# Fitting a nanobody to a DUF1830 protein

This site on a DUF1830 domain-containing protein from Oscillatoriales posed a mixed chemical problem. Its strands and loops carried valines and aromatic rings alongside glutamate, aspartate and arginine, so a binder had to cover greasy surface while accommodating charge. All structures and outcomes here were computed, and none was measured.

Target sequence: MTLTLDQLPASYGIKKLCCYFNESDKVQVVRISNIQNWYLERVVFPQEDFLFEAPSKAELEVYQDATEGVQLLAKHSCSSLLVEEGHESKSAS

Starting nanobody: QLQLVESGGGLVQAGGSMRLSCAASRNSDILWMGWHRQAPGKQRELVAKIIVGYPLYADSVKGRFTISRDNTKNTVYLQMNSLKVEDTAVYYCAAGYSPLEPPYWGQGTQVTVSS

Predicted starting complex, target first:
């Protein structure tokens, strides 16, 4: 249950709280590798919420466990995963 | 360097059962362990793997094989039931610290299923 958040590089300054939900019944692995000098990788179990801090420019890659190997399913801009501001929310204007 | 040692292979009649074991050389944070197999003239294929209690099975073995792991011994087991001649292969233990990195491999153990 315990998550260890990686610190952001000082050059990014501002951290946004994000949440990714694994809707599937399969193990997933998420990764952020597009931020200079910062890397995040985490196993997200079926039906688990993963709470993390990242700059809005970060991209969360979602890999899913499969018989042919771990397969890339999706990339999400972390700006679309924000907990504190729902820029993607239907109720926001 | 993670080293993996398989045991338990051998000859078994079709319809029989066999249990493979694989011990890892380090008592460390191994994230996942599993089994692959390679029949003569075929490519190595996943049989089963387990990531922290979550198993994944190849379709060809579902319902017949069960993977389990004893984290206190860094050991993974493969219980193989209802064996078929098609299960004949060299079985390789695999393990890793990340699902996104290449596995460490054992040297393999032969399983032969006779009709």

The nanobody met the site mainly through its CDR2 and CDR3 loops. Each round added mutations to the baseline, the best design up to that point, and was compared with it.

## Round 1: A58I/L100Y

Ala58 in CDR2 grazed target Thr67, while Leu100 in CDR3 lay against a target patch of Val29, Arg31, Glu41, Tyr63 and Val70. The variant's predicted affinity sank far below the baseline, and it was dropped. No reliable pose emerged to show which mutation was responsible.

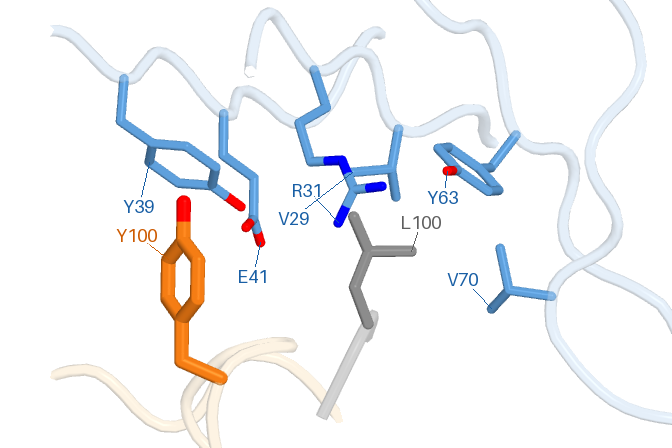
L100Y is overlaid on the earlier pose, with the old side chain gray, the new one orange, and target residues including Val29, Arg31 and Tyr63 blue. Each close-up shows one of several predicted models, with close polar atoms joined by dashes; the text counts only contacts that most of the models share.

## Round 2: L56H/L100K

Leu56 in CDR2 rested on target Asp65, Ala66 and Thr67, and Leu100 on the Tyr63 patch. With L56H/L100K in place, modelled binding was far weaker, so both leucines stayed. The pose was uncertain, but polar replacements may have sacrificed hydrophobic packing.

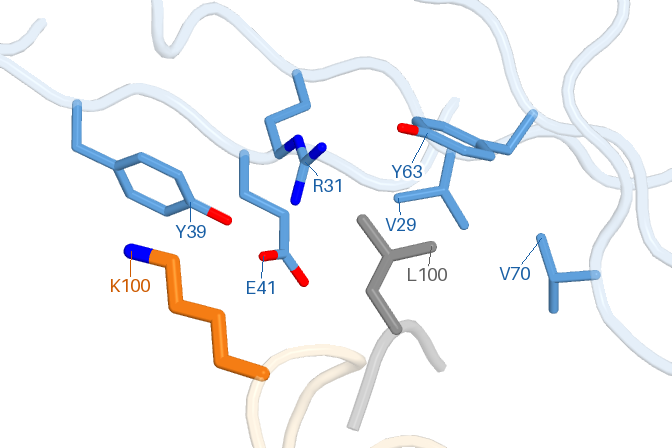
L100K is overlaid on the earlier pose near target Arg31, Glu41 and Tyr63.

## Round 3: V52Y/Y57N

In CDR2, Val52 touched target Phe45 and Tyr57 brushed Thr67. In this variant, the predicted interaction was weakened, and the baseline stood. Tyrosine may have been too bulky at 52, though no dependable structure supported that guess.

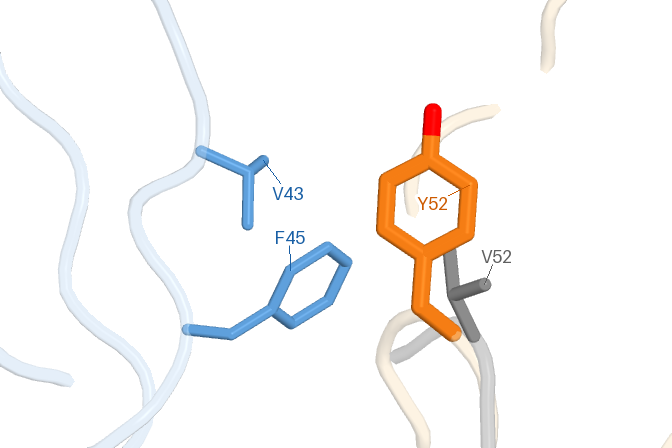
V52Y is shown with target Val43 and Phe45.

## Round 4: L56I/L100I

The leucines facing the target's Asp65–Thr67 stretch and Tyr63 patch both became their isomer. Next to the baseline, the variant was predicted to bind worse and was set aside. Its placement was unresolved, but branching nearer the backbone may have fitted one or both sites poorly.

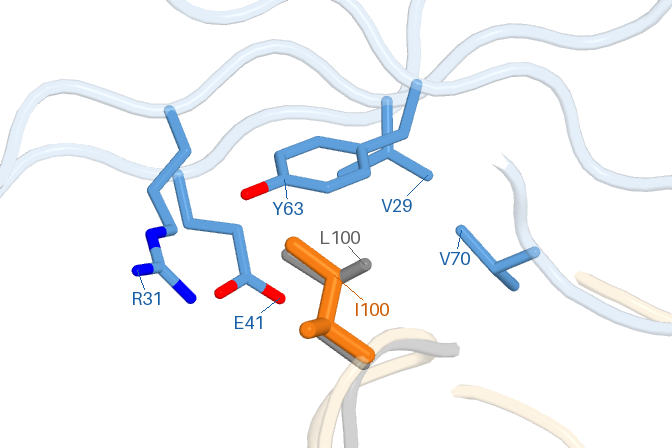
L100I is shown with target Val29, Tyr63 and Val70.

## Round 5: L56H/S98K

Leu56 lay along target Asp65–Thr67, and Ser98 in CDR3 hydrogen-bonded to target Glu41. Predicted affinity was severely compromised, and neither mutation was kept. Lysine could in principle pair with glutamate, but no trustworthy pose showed it doing so.

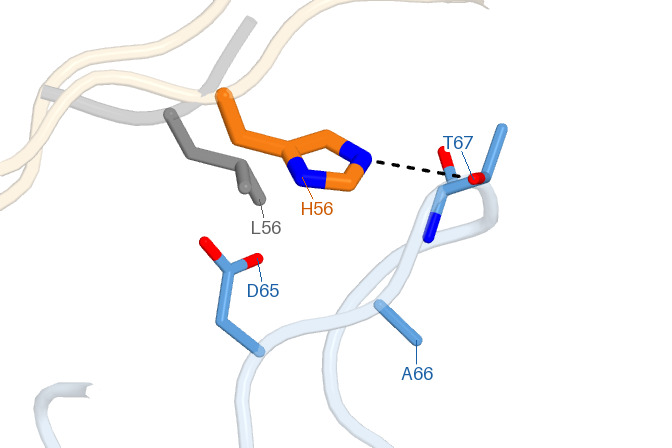
L56H is shown with target Asp65, Ala66 and Thr67.

## Round 6: L100F

Leu100, which touched target Val29, Arg31, Glu41, Tyr63 and Val70, became phenylalanine. The variant's computed affinity rose, making it the new baseline.

Phe100 kept the same partners. Elsewhere, nanobody Pro99 gained contact with target Val70, while Leu31 in CDR1 lost target Val43. The broad, nonpolar ring probably covered the patch more fully than leucine had.

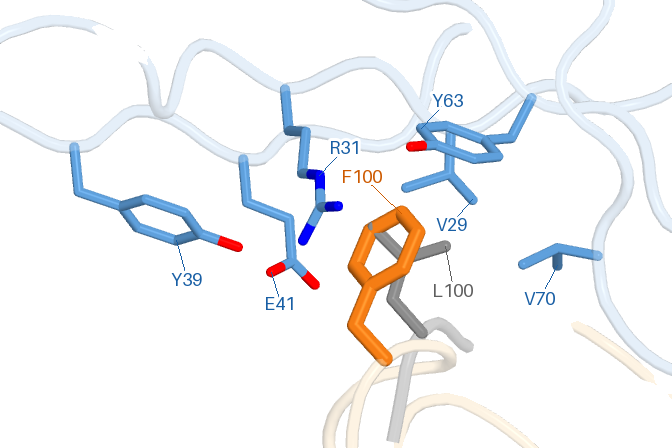
L100F is shown with target Val29, Arg31, Glu41, Tyr63 and Val70.

## Round 7: K49L/F100H

Lys49 in CDR2 formed a salt bridge with target Asp65 and a hydrogen bond to the Ala66 backbone, while Phe100 covered the Tyr63 patch. With K49L/F100H in place, binding was expected to be far weaker, and the baseline held. No clear pose emerged, and either the lost charge or the more polar ring could have contributed.

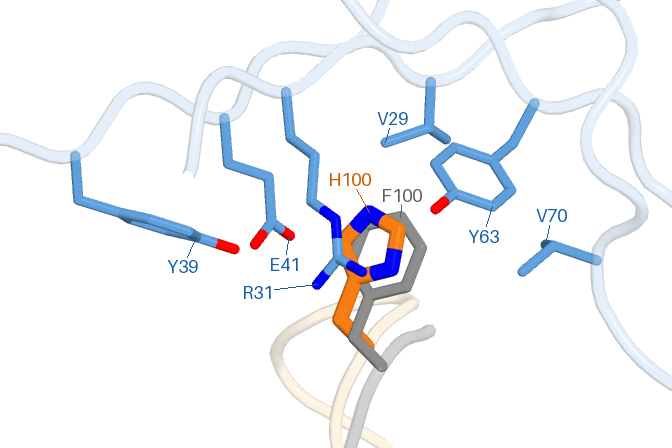
F100H is overlaid on the earlier pose near target Val29, Arg31 and Tyr63.

## Round 8: K49V/L56Q

Lys49 and Leu56 both engaged target Asp65 and Ala66. In this variant, the modelled interaction was greatly weakened, and the pair was discarded. The geometry was uncertain, but both polar and nonpolar holds on that stretch may have loosened.

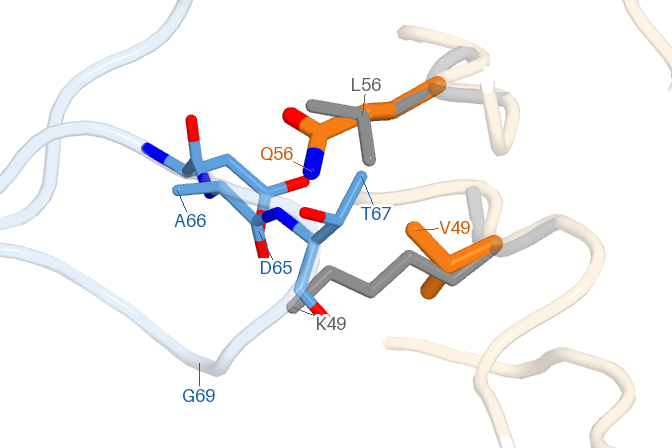
K49V/L56Q is overlaid on the earlier pose near target Asp65, Ala66 and Thr67.

## Round 9: I51K/S98K

In the baseline, Ile51 of CDR2 touched target Asp65, and Ser98 bonded to target Glu41. The variant was predicted to bind far worse and was not kept. It could not be placed reliably, but nearby acids apparently did not suffice to accommodate these long, charged side chains.

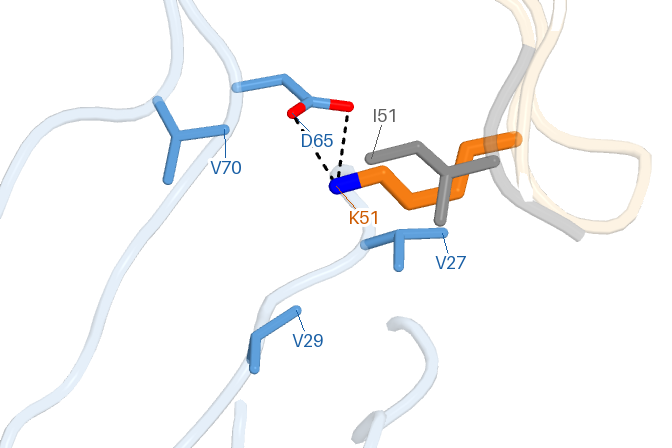
I51K is shown with target Val27, Val29, Asp65 and Val70.

## Round 10: I51L/V52I

Ile51 lay against target Asp65, and Val52 against target Phe45. Predicted affinity improved, and this variant became the baseline.

Leu51 reached target Val27 as well as Asp65, and Ile52 reached Val43 as well as Phe45. Wider hydrophobic contact was a plausible cause, although neither mutation was tested alone.

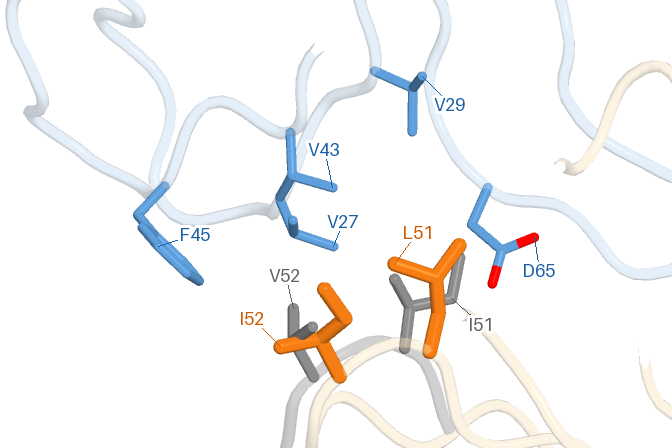
I51L/V52I is shown with target Val27, Val43, Phe45 and Asp65.

## Round 11: K49D/L56Y

Lys49 paired with target Asp65, which Leu56 also touched. The variant's computed affinity fell far below the baseline, which was retained. No convincing pose resulted, but aspartate would be expected to repel Asp65, and tyrosine may have crowded the adjoining loop.

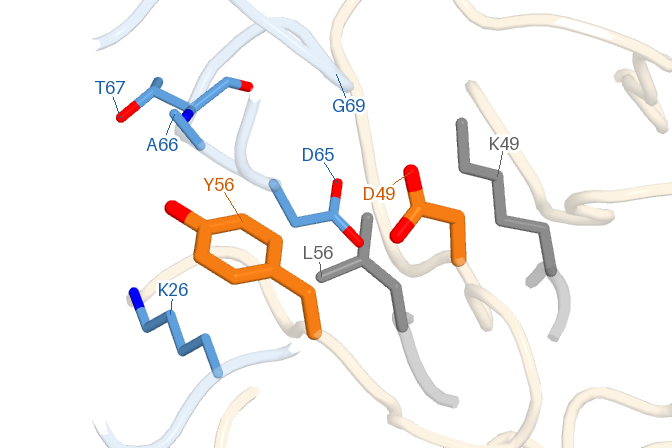
K49D/L56Y is shown with target Asp65, Ala66 and Thr67.

## Round 12: Y54R/L56R

Tyr54 in CDR2 rested on target Val27, Phe45 and Pro46, and Leu56 on Asp65–Thr67. With both arginines in place, predicted binding was far weaker, so they were dropped. The structure was unresolved, though a charge probably suited the nonpolar surface around Phe45 poorly.

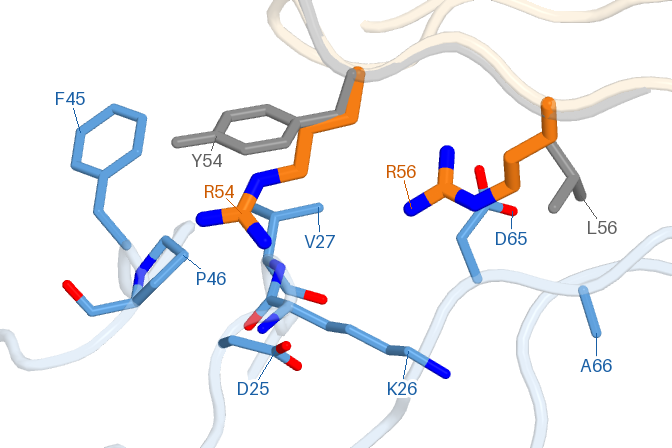
Y54R/L56R is overlaid on the earlier pose near target Val27, Phe45, Pro46 and Asp65.

## Round 13: I52A/Y54F

Ile52 touched target Val43 and Phe45, while Tyr54 touched Val27, Phe45 and Pro46. In this variant, the modelled interaction was strengthened, and both mutations entered the baseline.

Ala52 retained only target Val43, and Phe54 kept the tyrosine's partners. The contacts alone did not explain the gain. Removing the hydroxyl may have suited this greasy surface, or a smaller neighbor may have let the ring settle.

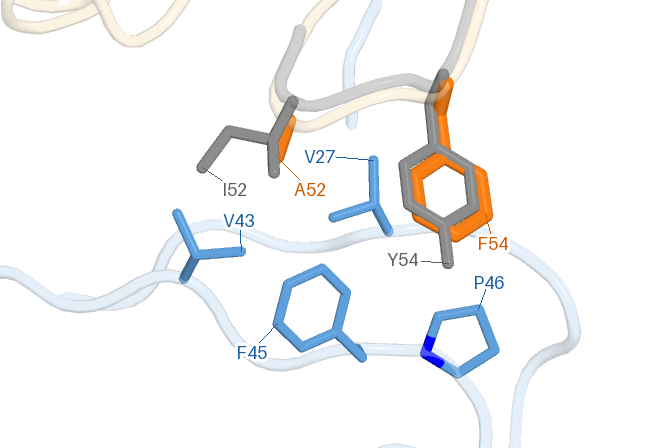
I52A/Y54F is shown with target Val27, Val43, Phe45 and Pro46.

## Round 14: Y57W

Tyr57 made only glancing contact with target Thr67. Next to the baseline, Y57W was predicted to bind about equally well and was not adopted. Tryptophan likewise just skimmed Thr67, suggesting that the larger ring had little to cover. Nanobody Lys49 lost its packing against Asp65 but kept the salt bridge.

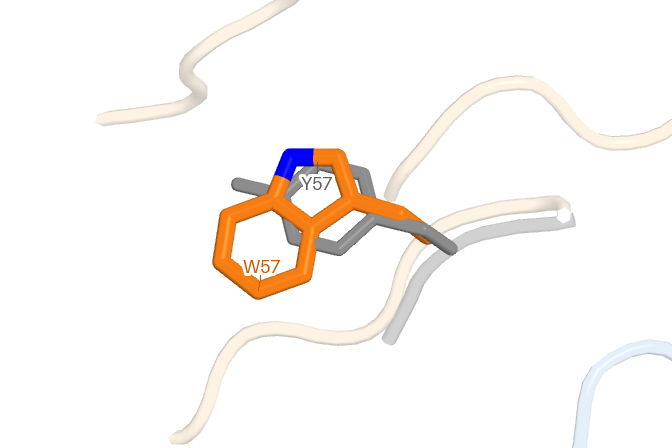
Y57W is shown with no target residue close enough to draw.

## Round 15: P99A

Pro99 in CDR3 sat against target Val29 and Val70. Predicted affinity was essentially unaltered, so proline stayed.

Ala99 kept those contacts and added a backbone hydrogen bond to target Glu41. Nanobody Leu51 gained target Val29, but Lys49 lost its bond to the Ala66 backbone. These changes may have offset one another.

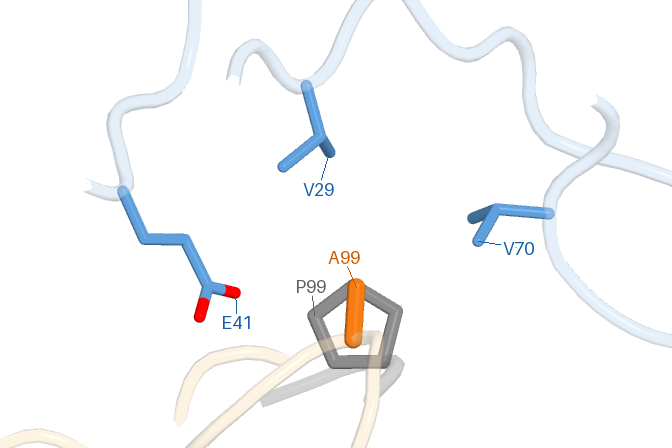
P99A is shown with target Val29, Glu41 and Val70.

## Round 16: S98T/F100V

Ser98 bonded to target Glu41, at the patch covered by Phe100. The variant's expected affinity dropped far below the baseline, and it was discarded. With no credible pose the cause remained open, though valine was probably too short to span the patch.

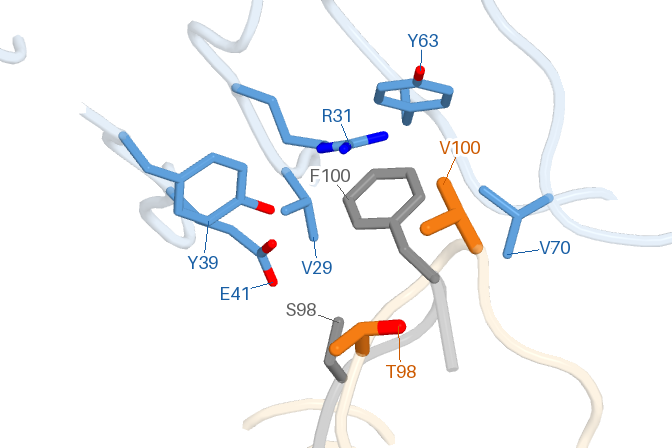
S98T/F100V is shown with target Val29, Glu41 and Tyr63.

## Round 17: L56N/F100L

Leu56 lined target Asp65–Thr67, and Phe100 spanned the Tyr63 patch. With L56N/F100L in place, computed binding was far weaker, and the baseline stood.

Asn56 traded its packing for a hydrogen bond to target Asp65, and Leu100 did not reach target Val29 or Glu41. Nanobody Leu31 regained target Val43, but Lys49 and Leu51 lost packing against Asp65 and Val27, respectively. The new bond apparently could not repay the lost coverage.

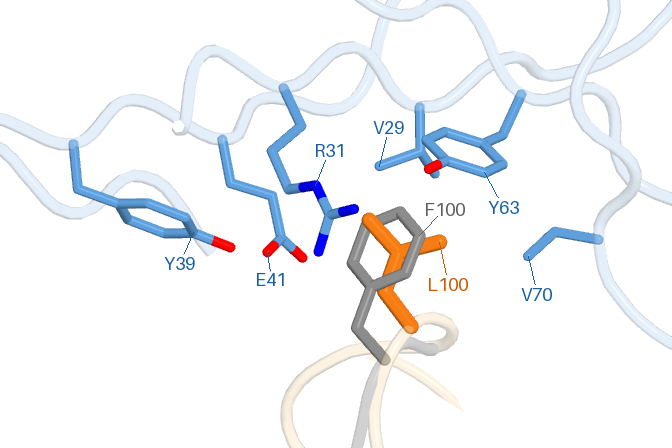
F100L is shown with target Val29, Arg31, Glu41 and Tyr63.

## Round 18: K49L

Lys49 held target Asp65 through packing and a salt bridge, and bonded to the Ala66 backbone. In the K49L variant, the predicted interaction was greatly weakened, so lysine stayed. Although the pose was uncertain, this single mutation isolated the position's importance. Leucine's side chain can form neither polar bond, which probably explained the loss.

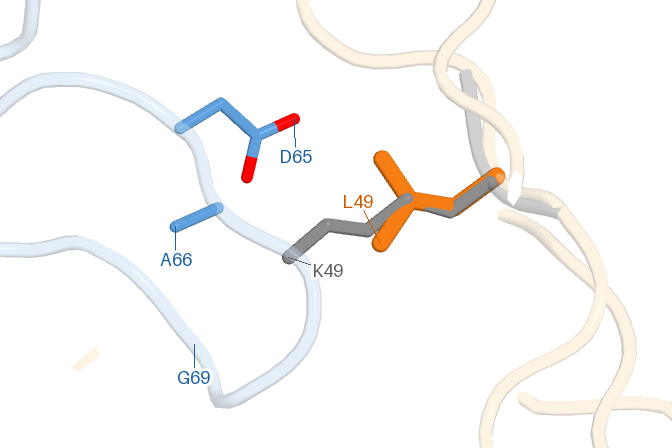
K49L is overlaid on the earlier pose near target Asp65, Ala66 and Gly69.

## Round 19: L51F/F54I

Leu51 touched target Val27 and Asp65, and Phe54 touched Val27, Phe45 and Pro46. Next to the baseline, the variant was predicted to bind worse and was set aside.

Phe51 added target Val29 and Val70, but Ile54 kept only Val27, and nanobody Lys49 lost packing against Asp65. Uncovering Phe45 and Pro46 may have outweighed the added contacts.

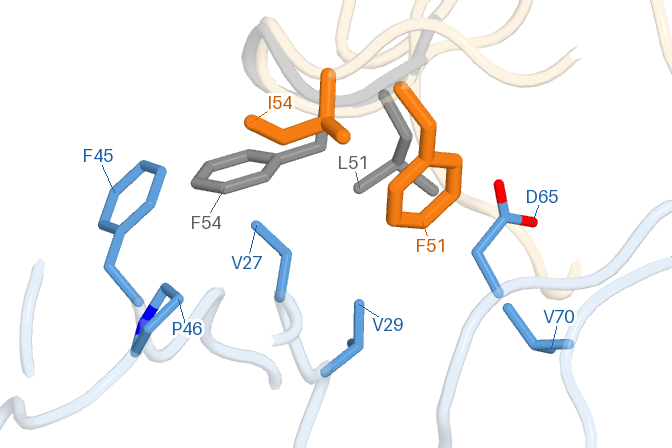
L51F/F54I is shown with target Val27, Val29, Phe45 and Pro46.

## What this target wants from a binder

The best design came from round 13. It carried I51L/V52A/Y54F/L100F relative to the start and was predicted to bind far better, with a confidently modelled interface.

Final nanobody: QLQLVESGGGLVQAGGSMRLSCAASRNSDILWMGWHRQAPGKQRELVAKILAGFPLYADSVKGRFTISRDNTKNTVYLQMNSLKVEDTAVYYCAAGYSPFEPPYWGQGTQVTVSS

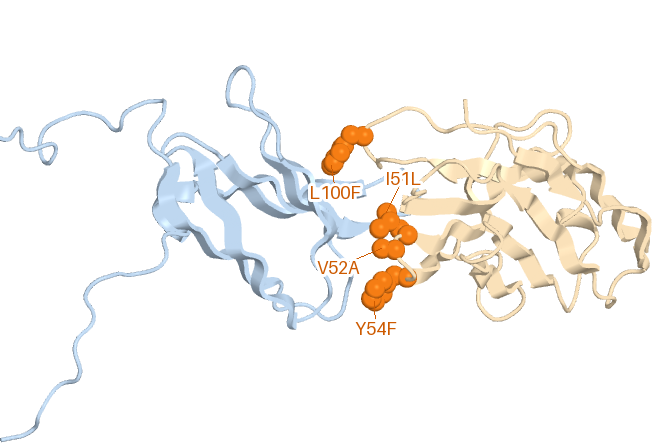
The final complex is shown with the target pale blue, the nanobody pale orange, and side chains that differ from the start as orange spheres.

The predictions favored hydrophobic coverage around a charged anchor, nanobody Lys49, paired with target Asp65. They favored phenylalanine at 100 over the target's Val29, Tyr63 and Val70, and an aromatic ring at 54 against Phe45 and Pro46. Leucine at 51, alanine at 52 and phenylalanine at 54 were supported only in pairs.

Leu56 along the target's Asp65–Thr67 stretch and Ser98 beside its Glu41 appeared worth keeping, although neither was changed alone. Positions 57 and 99 tolerated tryptophan and alanine, respectively, without predicted gain. The predictions disfavored removing Lys49, along with combinations that put charged or polar groups at the nonpolar positions or shrank the rings at 54 and 100.